A surface that mixes exposed hydrocarbon, charged side chains and bare backbone poses an awkward chemical problem: a binder has to cover the nonpolar parts without stripping water from polar groups that it cannot pair. Such a site, formed from helices, strands and loops, was the subject of this nanobody design against ribosomal RNA small subunit methyltransferase G from a Gammaproteobacteria bacterium. All structures and outcomes described here were computed, and none was measured.

The target sequence was: MRARTQEKLLSLGLSHAQCDVLDDYLSLVRRWNEACGLVSRRDVGRLEERHLLDSMSFLSMLDGRPRLLDIGSGGGFPGMVLALGCPEMDVVLVERSQKKARFLQQVVYELGIARVEVVAQDIRSYEPENLFGTVTARAVTNPINAWSLARPFLNRGGRFLLQTSKPISNPLDDSELCETRPGIVGWISAFEPKNPA

The starting nanobody was: QVQLVESGGGLVQSGDSLRLSCTASGRTSGIFYMGWYRQAPGKRRELVADINYFGNTYYADSVKGRFTISRDNTKDTVYLQMNSLKPEDTAVYYCNAQTLLPGTKYWGKGTQVTVSS

The predicted pose of the binder on its target:
């Protein structure tokens, strides 16, 4: 991990141990990327500035909620970064790609991550026993569809955190728009259901 | 605990410029977002502009192209450059800061901006 990036994370309140495990995770992303297509070739050289630091925007919006679902986790951004930033939070990573899901499972194994479950399924087939306080999604351009996918998984007072390429200024159907904040690549909007699932 | 102190407000004419500043003091480590909200009489507080630790910005549509937010992390200070001011920009402007973990929000006491026609 670059010294400049580590200084930023420490200044933001992450521990030295958390920075070390995040560096190990990024090393695994770099190693597996050619085989699994976790990020683009251009992005593999900028994992710290784009993917890691962008996930910090999600981290600021968790508000102490104990249980998170990350939809379409890919290489683990933001879901894996959030898990490593909040090691006492339970995290489920749902990823339909078998190659990417195997990568995420390998990360959990190699880094000894106790509170992360990887589910190699389409989100529409996923049936958890318990709902979530937080649901996250990235790189979705249709907020209405993203909300429809996330809403069934939210408990009372839960939040859907959606990253988009354009800012969202209005609530989605049957939701409240709580806030919209800048990320590195776009904007992250928080939605709460008016009626629980 | 974080304290936020705003400065630079005042009375100006329509079309004028003002620059607001806000400095955080106390336990300022971990501040991720800094920003400006405003509240006009009889209206609810609204977000004007926001900037994260990395310099990424958000602007309300009503101020886009006229206002510029910037941040100096070494001084824990955020600035709002307000150009082409209009009477509808008249409000108390509040500084806001939010930490990364646990996401605690802090507010300044506000500074009055009055734009006469």

Residues were numbered sequentially along each chain, not by an antibody scheme. In the starting model, the nanobody's F32, Y53, F54, L100 and L101 lay against a helical patch that included the target's K8, L12, L53, M56 and L59. Its Y33, D50, N52, N56 and Y58 met a strand and loop around the target's R181 and P182. Each step made one or more swaps in the running best and was compared with it.

The first step, D50->N/F54->L, came out far behind the starting design in the prediction. In CDR2, D50 had formed a salt bridge with the target's R181, while F54 had rested on the target's K8, L12, L53, M56 and I184. The swaps removed a charge and an aromatic ring together, and the variant could not be placed reliably, so their effects were inseparable.

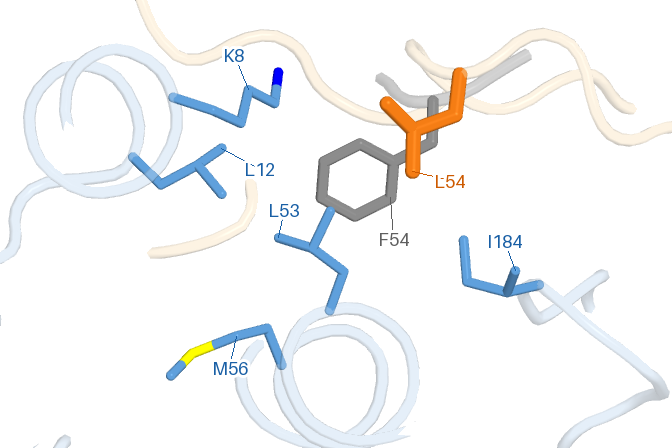
F54->L beside target K8, L12, L53, M56 and I184, with the old side chain gray, the new one orange and target residues blue. In every panel, a dashed line is a polar contact in that particular model; the discussion ignores those that don't recur across predictions.

With P102->G in CDR3, the modelled interaction got stronger. Proline and glycine alike only grazed the target's D63, but the binder's L101 gained packing against target G13 and L14, and its N52 gained a hydrogen bond to the backbone of target G183. Removing proline's constraint probably let the loop settle more closely. This variant became the running best.

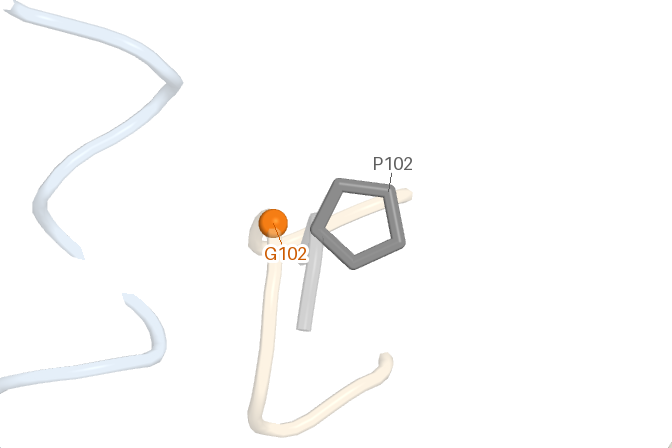
P102->G, with no target residue near enough to be drawn.

I31->N made the modelled interaction much weaker. This CDR1 isoleucine had scarcely reached the target's L12, yet the asparagine variant had no dependable pose. So small a contact did not explain the loss; isoleucine may have supported the loop's own shape.

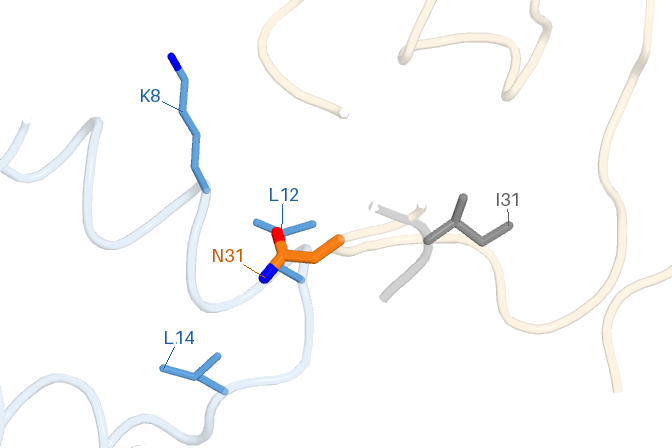
I31->N overlaid on the earlier pose, near target K8, L12 and L14.

Y33->L/L100->F also fell far behind in the prediction. Y33, in CDR1, had lain against the target's S60, R181 and P182 and hydrogen-bonded to the P182 backbone. L100, in CDR3, had nestled among target L12, M56 and L59, with a backbone hydrogen bond to S60. No reliable complex emerged. Losing the tyrosine, crowding the leucine's site, or both could have been responsible.

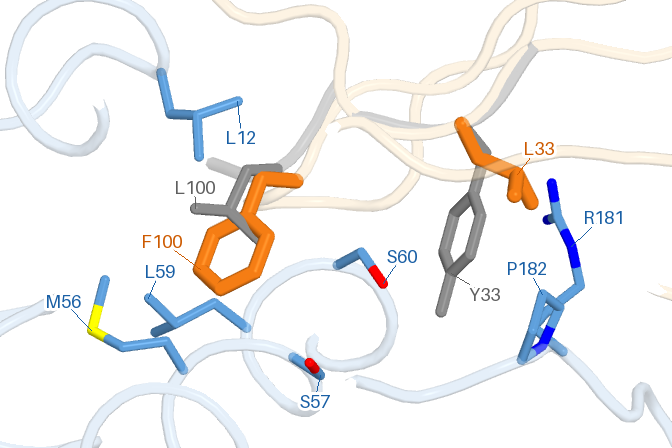
Y33->L/L100->F overlaid on the earlier pose, with target L12, M56, L59, S60, R181 and P182.

After G103->L in CDR3, the modelled interaction was much weaker. Glycine had only brushed the target's S60, whereas leucine pressed against its D63, a poor partner for hydrocarbon. The binder's N56 gained a hydrogen bond to the target's G183 backbone, but its K105 lost a salt bridge to target E179 and its D50 stopped packing on target P182. The added bulk seemed to have shifted the fit.

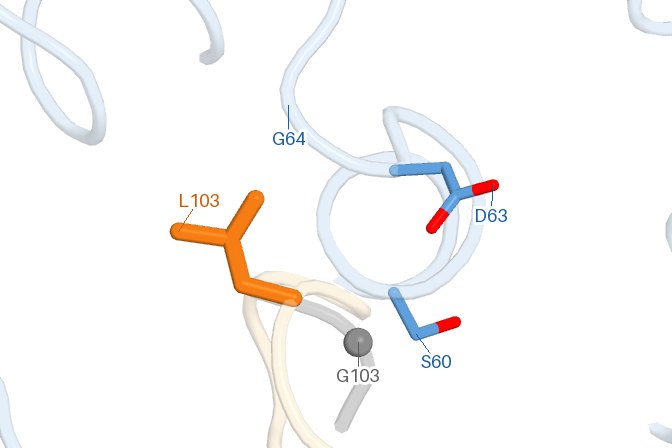
G103->L beside target S60, D63 and G64.

Y33->M/G102->N came out behind in the prediction. Methionine still lay against the target's R181 and P182, but lost tyrosine's contact with S60 and its hydrogen bond to the P182 backbone. Asparagine at 102 found no lasting partner. The binder's Y58 reached target T180, while the K105 salt bridge and L101's packing on target L59 disappeared. Either swap could have contributed.

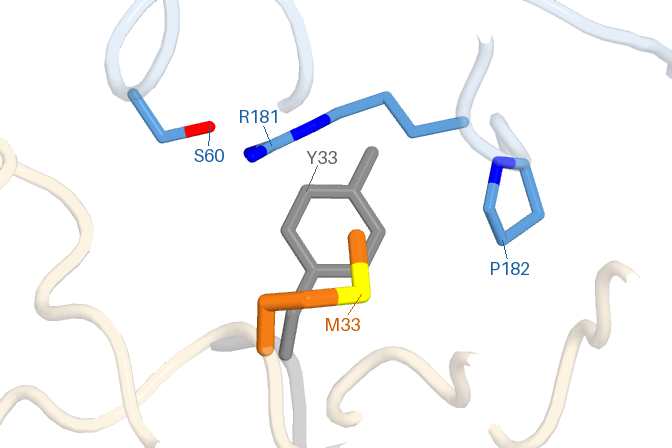
Y33->M beside target S60, R181 and P182.

For G103->S, the modelled interaction got weaker. Unlike the nearly detached glycine, serine packed against the target's D63 and hydrogen-bonded to the backbones of S60 and D63, so the contacts did not explain the decline. Taken with the leucine result, it suggested that this position needed glycine's small size or backbone freedom.

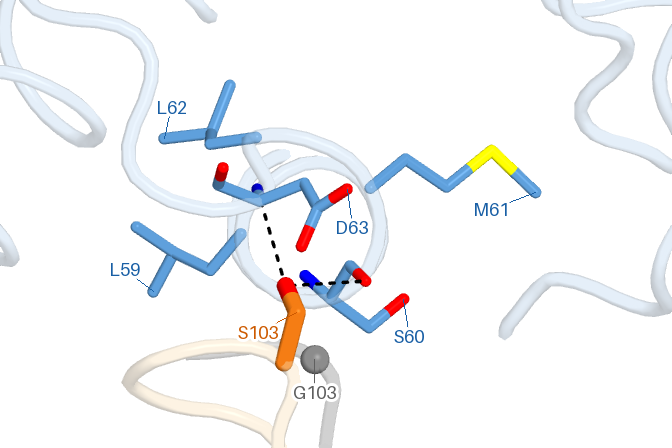
G103->S beside target L59, S60, M61, L62 and D63.

Made alone, F54->L left the design far behind in the prediction. Phenylalanine had spanned the target's K8, L12, L53 and I184, but leucine reached only L53 and I184. Hydrophobicity alone was apparently insufficient, and the broad ring seemed necessary to bridge helix and loop. This swap could thus have accounted for the first step's decline without any effect from D50->N.

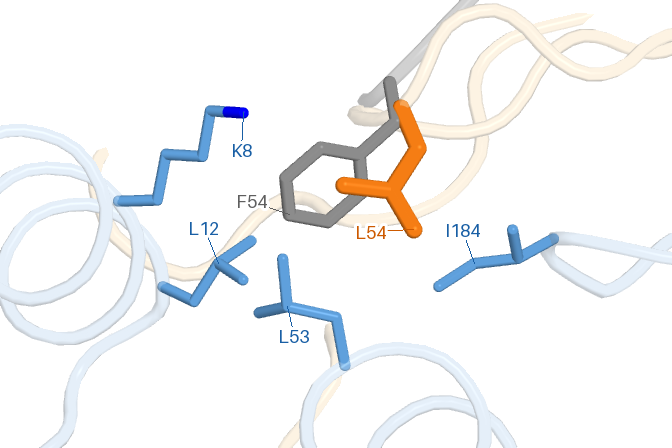
F54->L beside target K8, L12, L53 and I184.

N52->K/L100->Q greatly weakened the modelled interaction. N52 had hydrogen-bonded to the backbone of the target's P182 and G183, and L100 had covered target L12, M56 and L59. The variant, which had no trustworthy pose, put a long cation in place of a short amide and a polar group in place of hydrocarbon. Both were plausible mismatches.

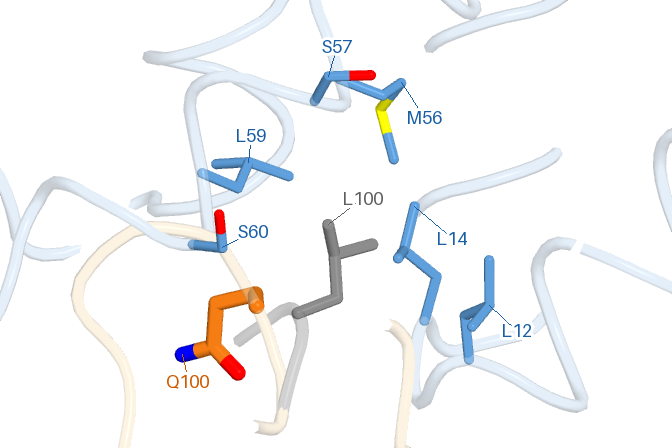
L100->Q overlaid on the earlier pose, with target L12, L14, M56, S57, L59 and S60.

The pair T57->I/L100->V came out far behind in the prediction. In CDR2, isoleucine skimmed the target's P182 and W187 much as threonine had. Valine kept target L12 and L59 but lost M56 and the backbone hydrogen bond to S60, and the neighboring binder L101 slipped off target G13. The shorter side chain was the likelier cause, although it was not tested alone.

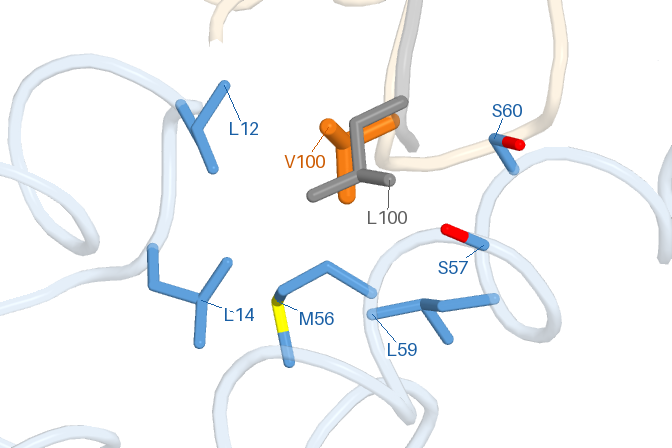
L100->V beside target L12, L14, M56, S57, L59 and S60.

Y33->L/Y53->P gave a much weaker modelled interaction. The swaps removed one ring from the target's S60, R181 and P182 and another, in CDR2, from its K8 and L12. Proline may also have distorted that loop, but without a credible pose the causes could not be separated.

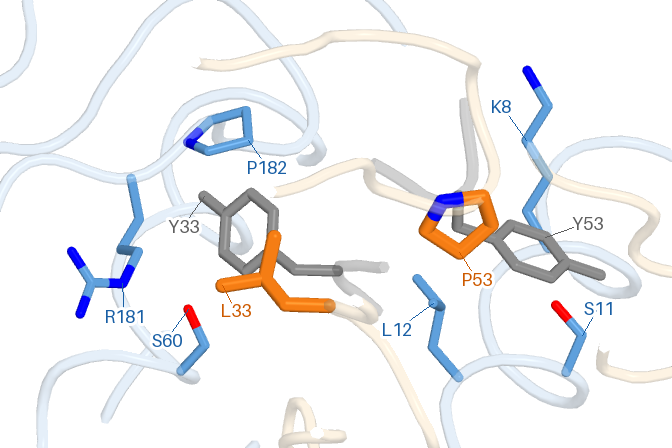
Y33->L/Y53->P with target K8, S11, L12, S60, R181 and P182.

With N56->V/L101->F, the design dropped far behind in the prediction. Phenylalanine kept leucine's contacts with the target's G13, L14 and L59 and added L12 and G85. Valine stayed against target I184 but lost G183 and asparagine's hydrogen bond to the I184 backbone, while the binder's N52 lost its bond to target P182. Wider nonpolar contact in CDR3 apparently did not offset the disturbed polar pairing in CDR2.

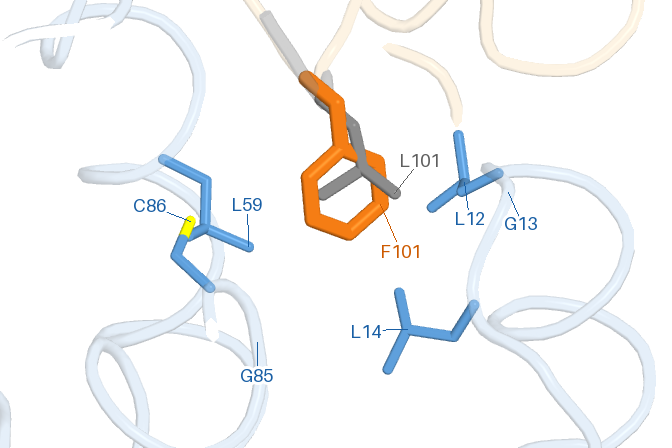
L101->F beside target L12, G13, L14, L59, G85 and C86.

The modelled interaction also became much weaker with Y53->L/L101->Y. The swaps took a ring away from the target's K8 and L12 and put a larger, hydroxyl-bearing side chain where leucine had met target G13, L14 and L59. The variant's placement was too uncertain to show which mattered.

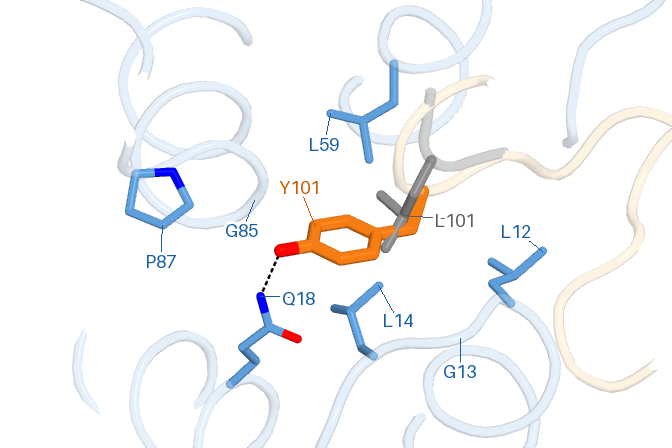
L101->Y beside target L12, G13, L14, Q18, L59, G85 and P87.

T57->A/Q98->V came out ahead in the prediction. Alanine kept only a glancing contact with the target's P182. Valine, in CDR3, gave up glutamine's hydrogen bonds to target R181 and the S60 backbone, and the binder's K105 now lay near the like-charged R181. These contacts did not explain the gain, though the bonds may not have repaid the cost of desolvating glutamine. Both swaps passed into the running best.

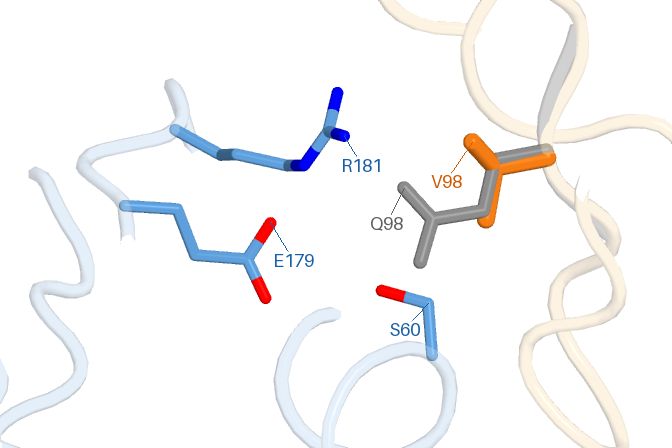
Q98->V beside target S60, E179 and R181.

F32->Y/Y58->I strengthened the modelled interaction. Tyrosine retained phenylalanine's packing on the target's L12 and S57 and added a hydrogen bond to S57. Isoleucine kept target P182 and W187 and also reached T180 and R181. Elsewhere, the binder's Y33 gained a hydrogen bond to the backbone of target S57, and its N96 gained one to target R181. Both sides of the site appeared to fit more closely, and the two swaps were carried forward together, their separate shares unknown.

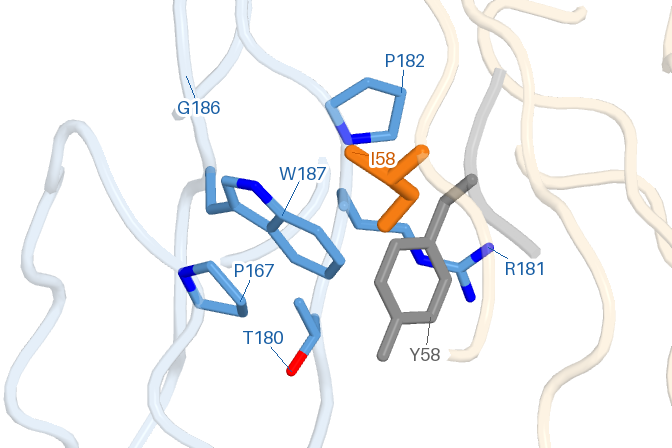
Y58->I beside target P167, T180, R181, P182, G186 and W187.

Y32->D/Y53->A came out behind in the prediction. Aspartate still touched the target's L12 but lost both packing and hydrogen bonding with S57. Alanine made a backbone hydrogen bond to target K8, where tyrosine had covered K8 and L12 and hydrogen-bonded to S11. Removing both rings probably left the helical patch poorly covered, with a carboxylate beside exposed hydrocarbon.

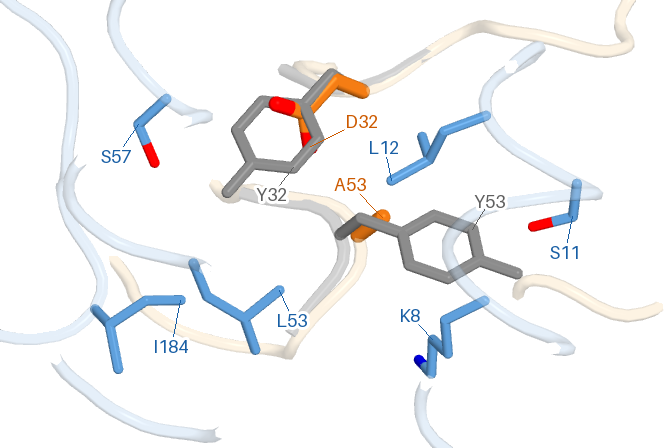
Y32->D/Y53->A with target K8, S11, L12, L53, S57 and I184.

N52->D weakened the modelled interaction sharply. Asparagine's hydrogen bonds to the backbone of the target's P182 and G183 vanished, and aspartate made only faint contact with P182 and I184. The binder's Y33 and N56 also lost their bonds to the backbone of target S57 and I184, respectively. Aspartate is similar in size but cannot donate a hydrogen bond from its charged side chain, which probably made it unsuitable beside backbone carbonyls.

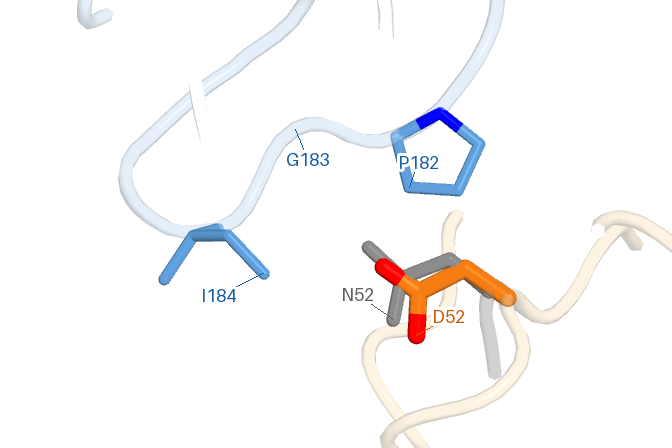
N52->D beside target P182, G183 and I184.

The best design overall carried F32->Y/T57->A/Y58->I/Q98->V/P102->G. It came out far ahead of the starting nanobody in the prediction, with a confidently modelled interface.

Its sequence was: QVQLVESGGGLVQSGDSLRLSCTASGRTSGIYYMGWYRQAPGKRRELVADINYFGNAIYADSVKGRFTISRDNTKDTVYLQMNSLKPEDTAVYYCNAVTLLGGTKYWGKGTQVTVSS

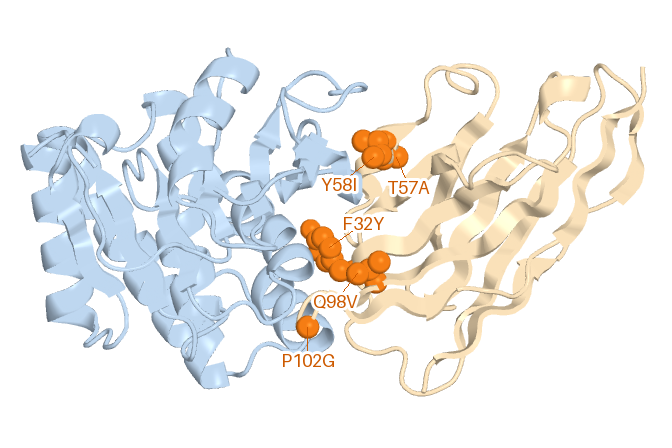
The final complex, with the target pale blue, the binder pale orange and side chains that differ from the start as orange spheres.

On the target's helical patch around L12, the predictions favored well-fitted nonpolar side chains: phenylalanine at binder position 54, aromatic rings at 32 and 53, and leucines at 100 and 101. Along the target's T180 to I184, they favored tyrosine at binder position 33, isoleucine at 58 and neutral amides at 52 and 56 to pair with exposed backbone, with D50 retained opposite target R181. Of these preferences, only F54 and N52 were supported by single swaps; the others rested on paired swaps and modelled contacts.

Away from the main contacts, the predictions favored isoleucine at binder position 31, glycines at 102 and 103, and A57 together with V98. They argued against shrinking the ring at 54, placing a charge at 52, and adding a side chain at 103, even one that made new hydrogen bonds.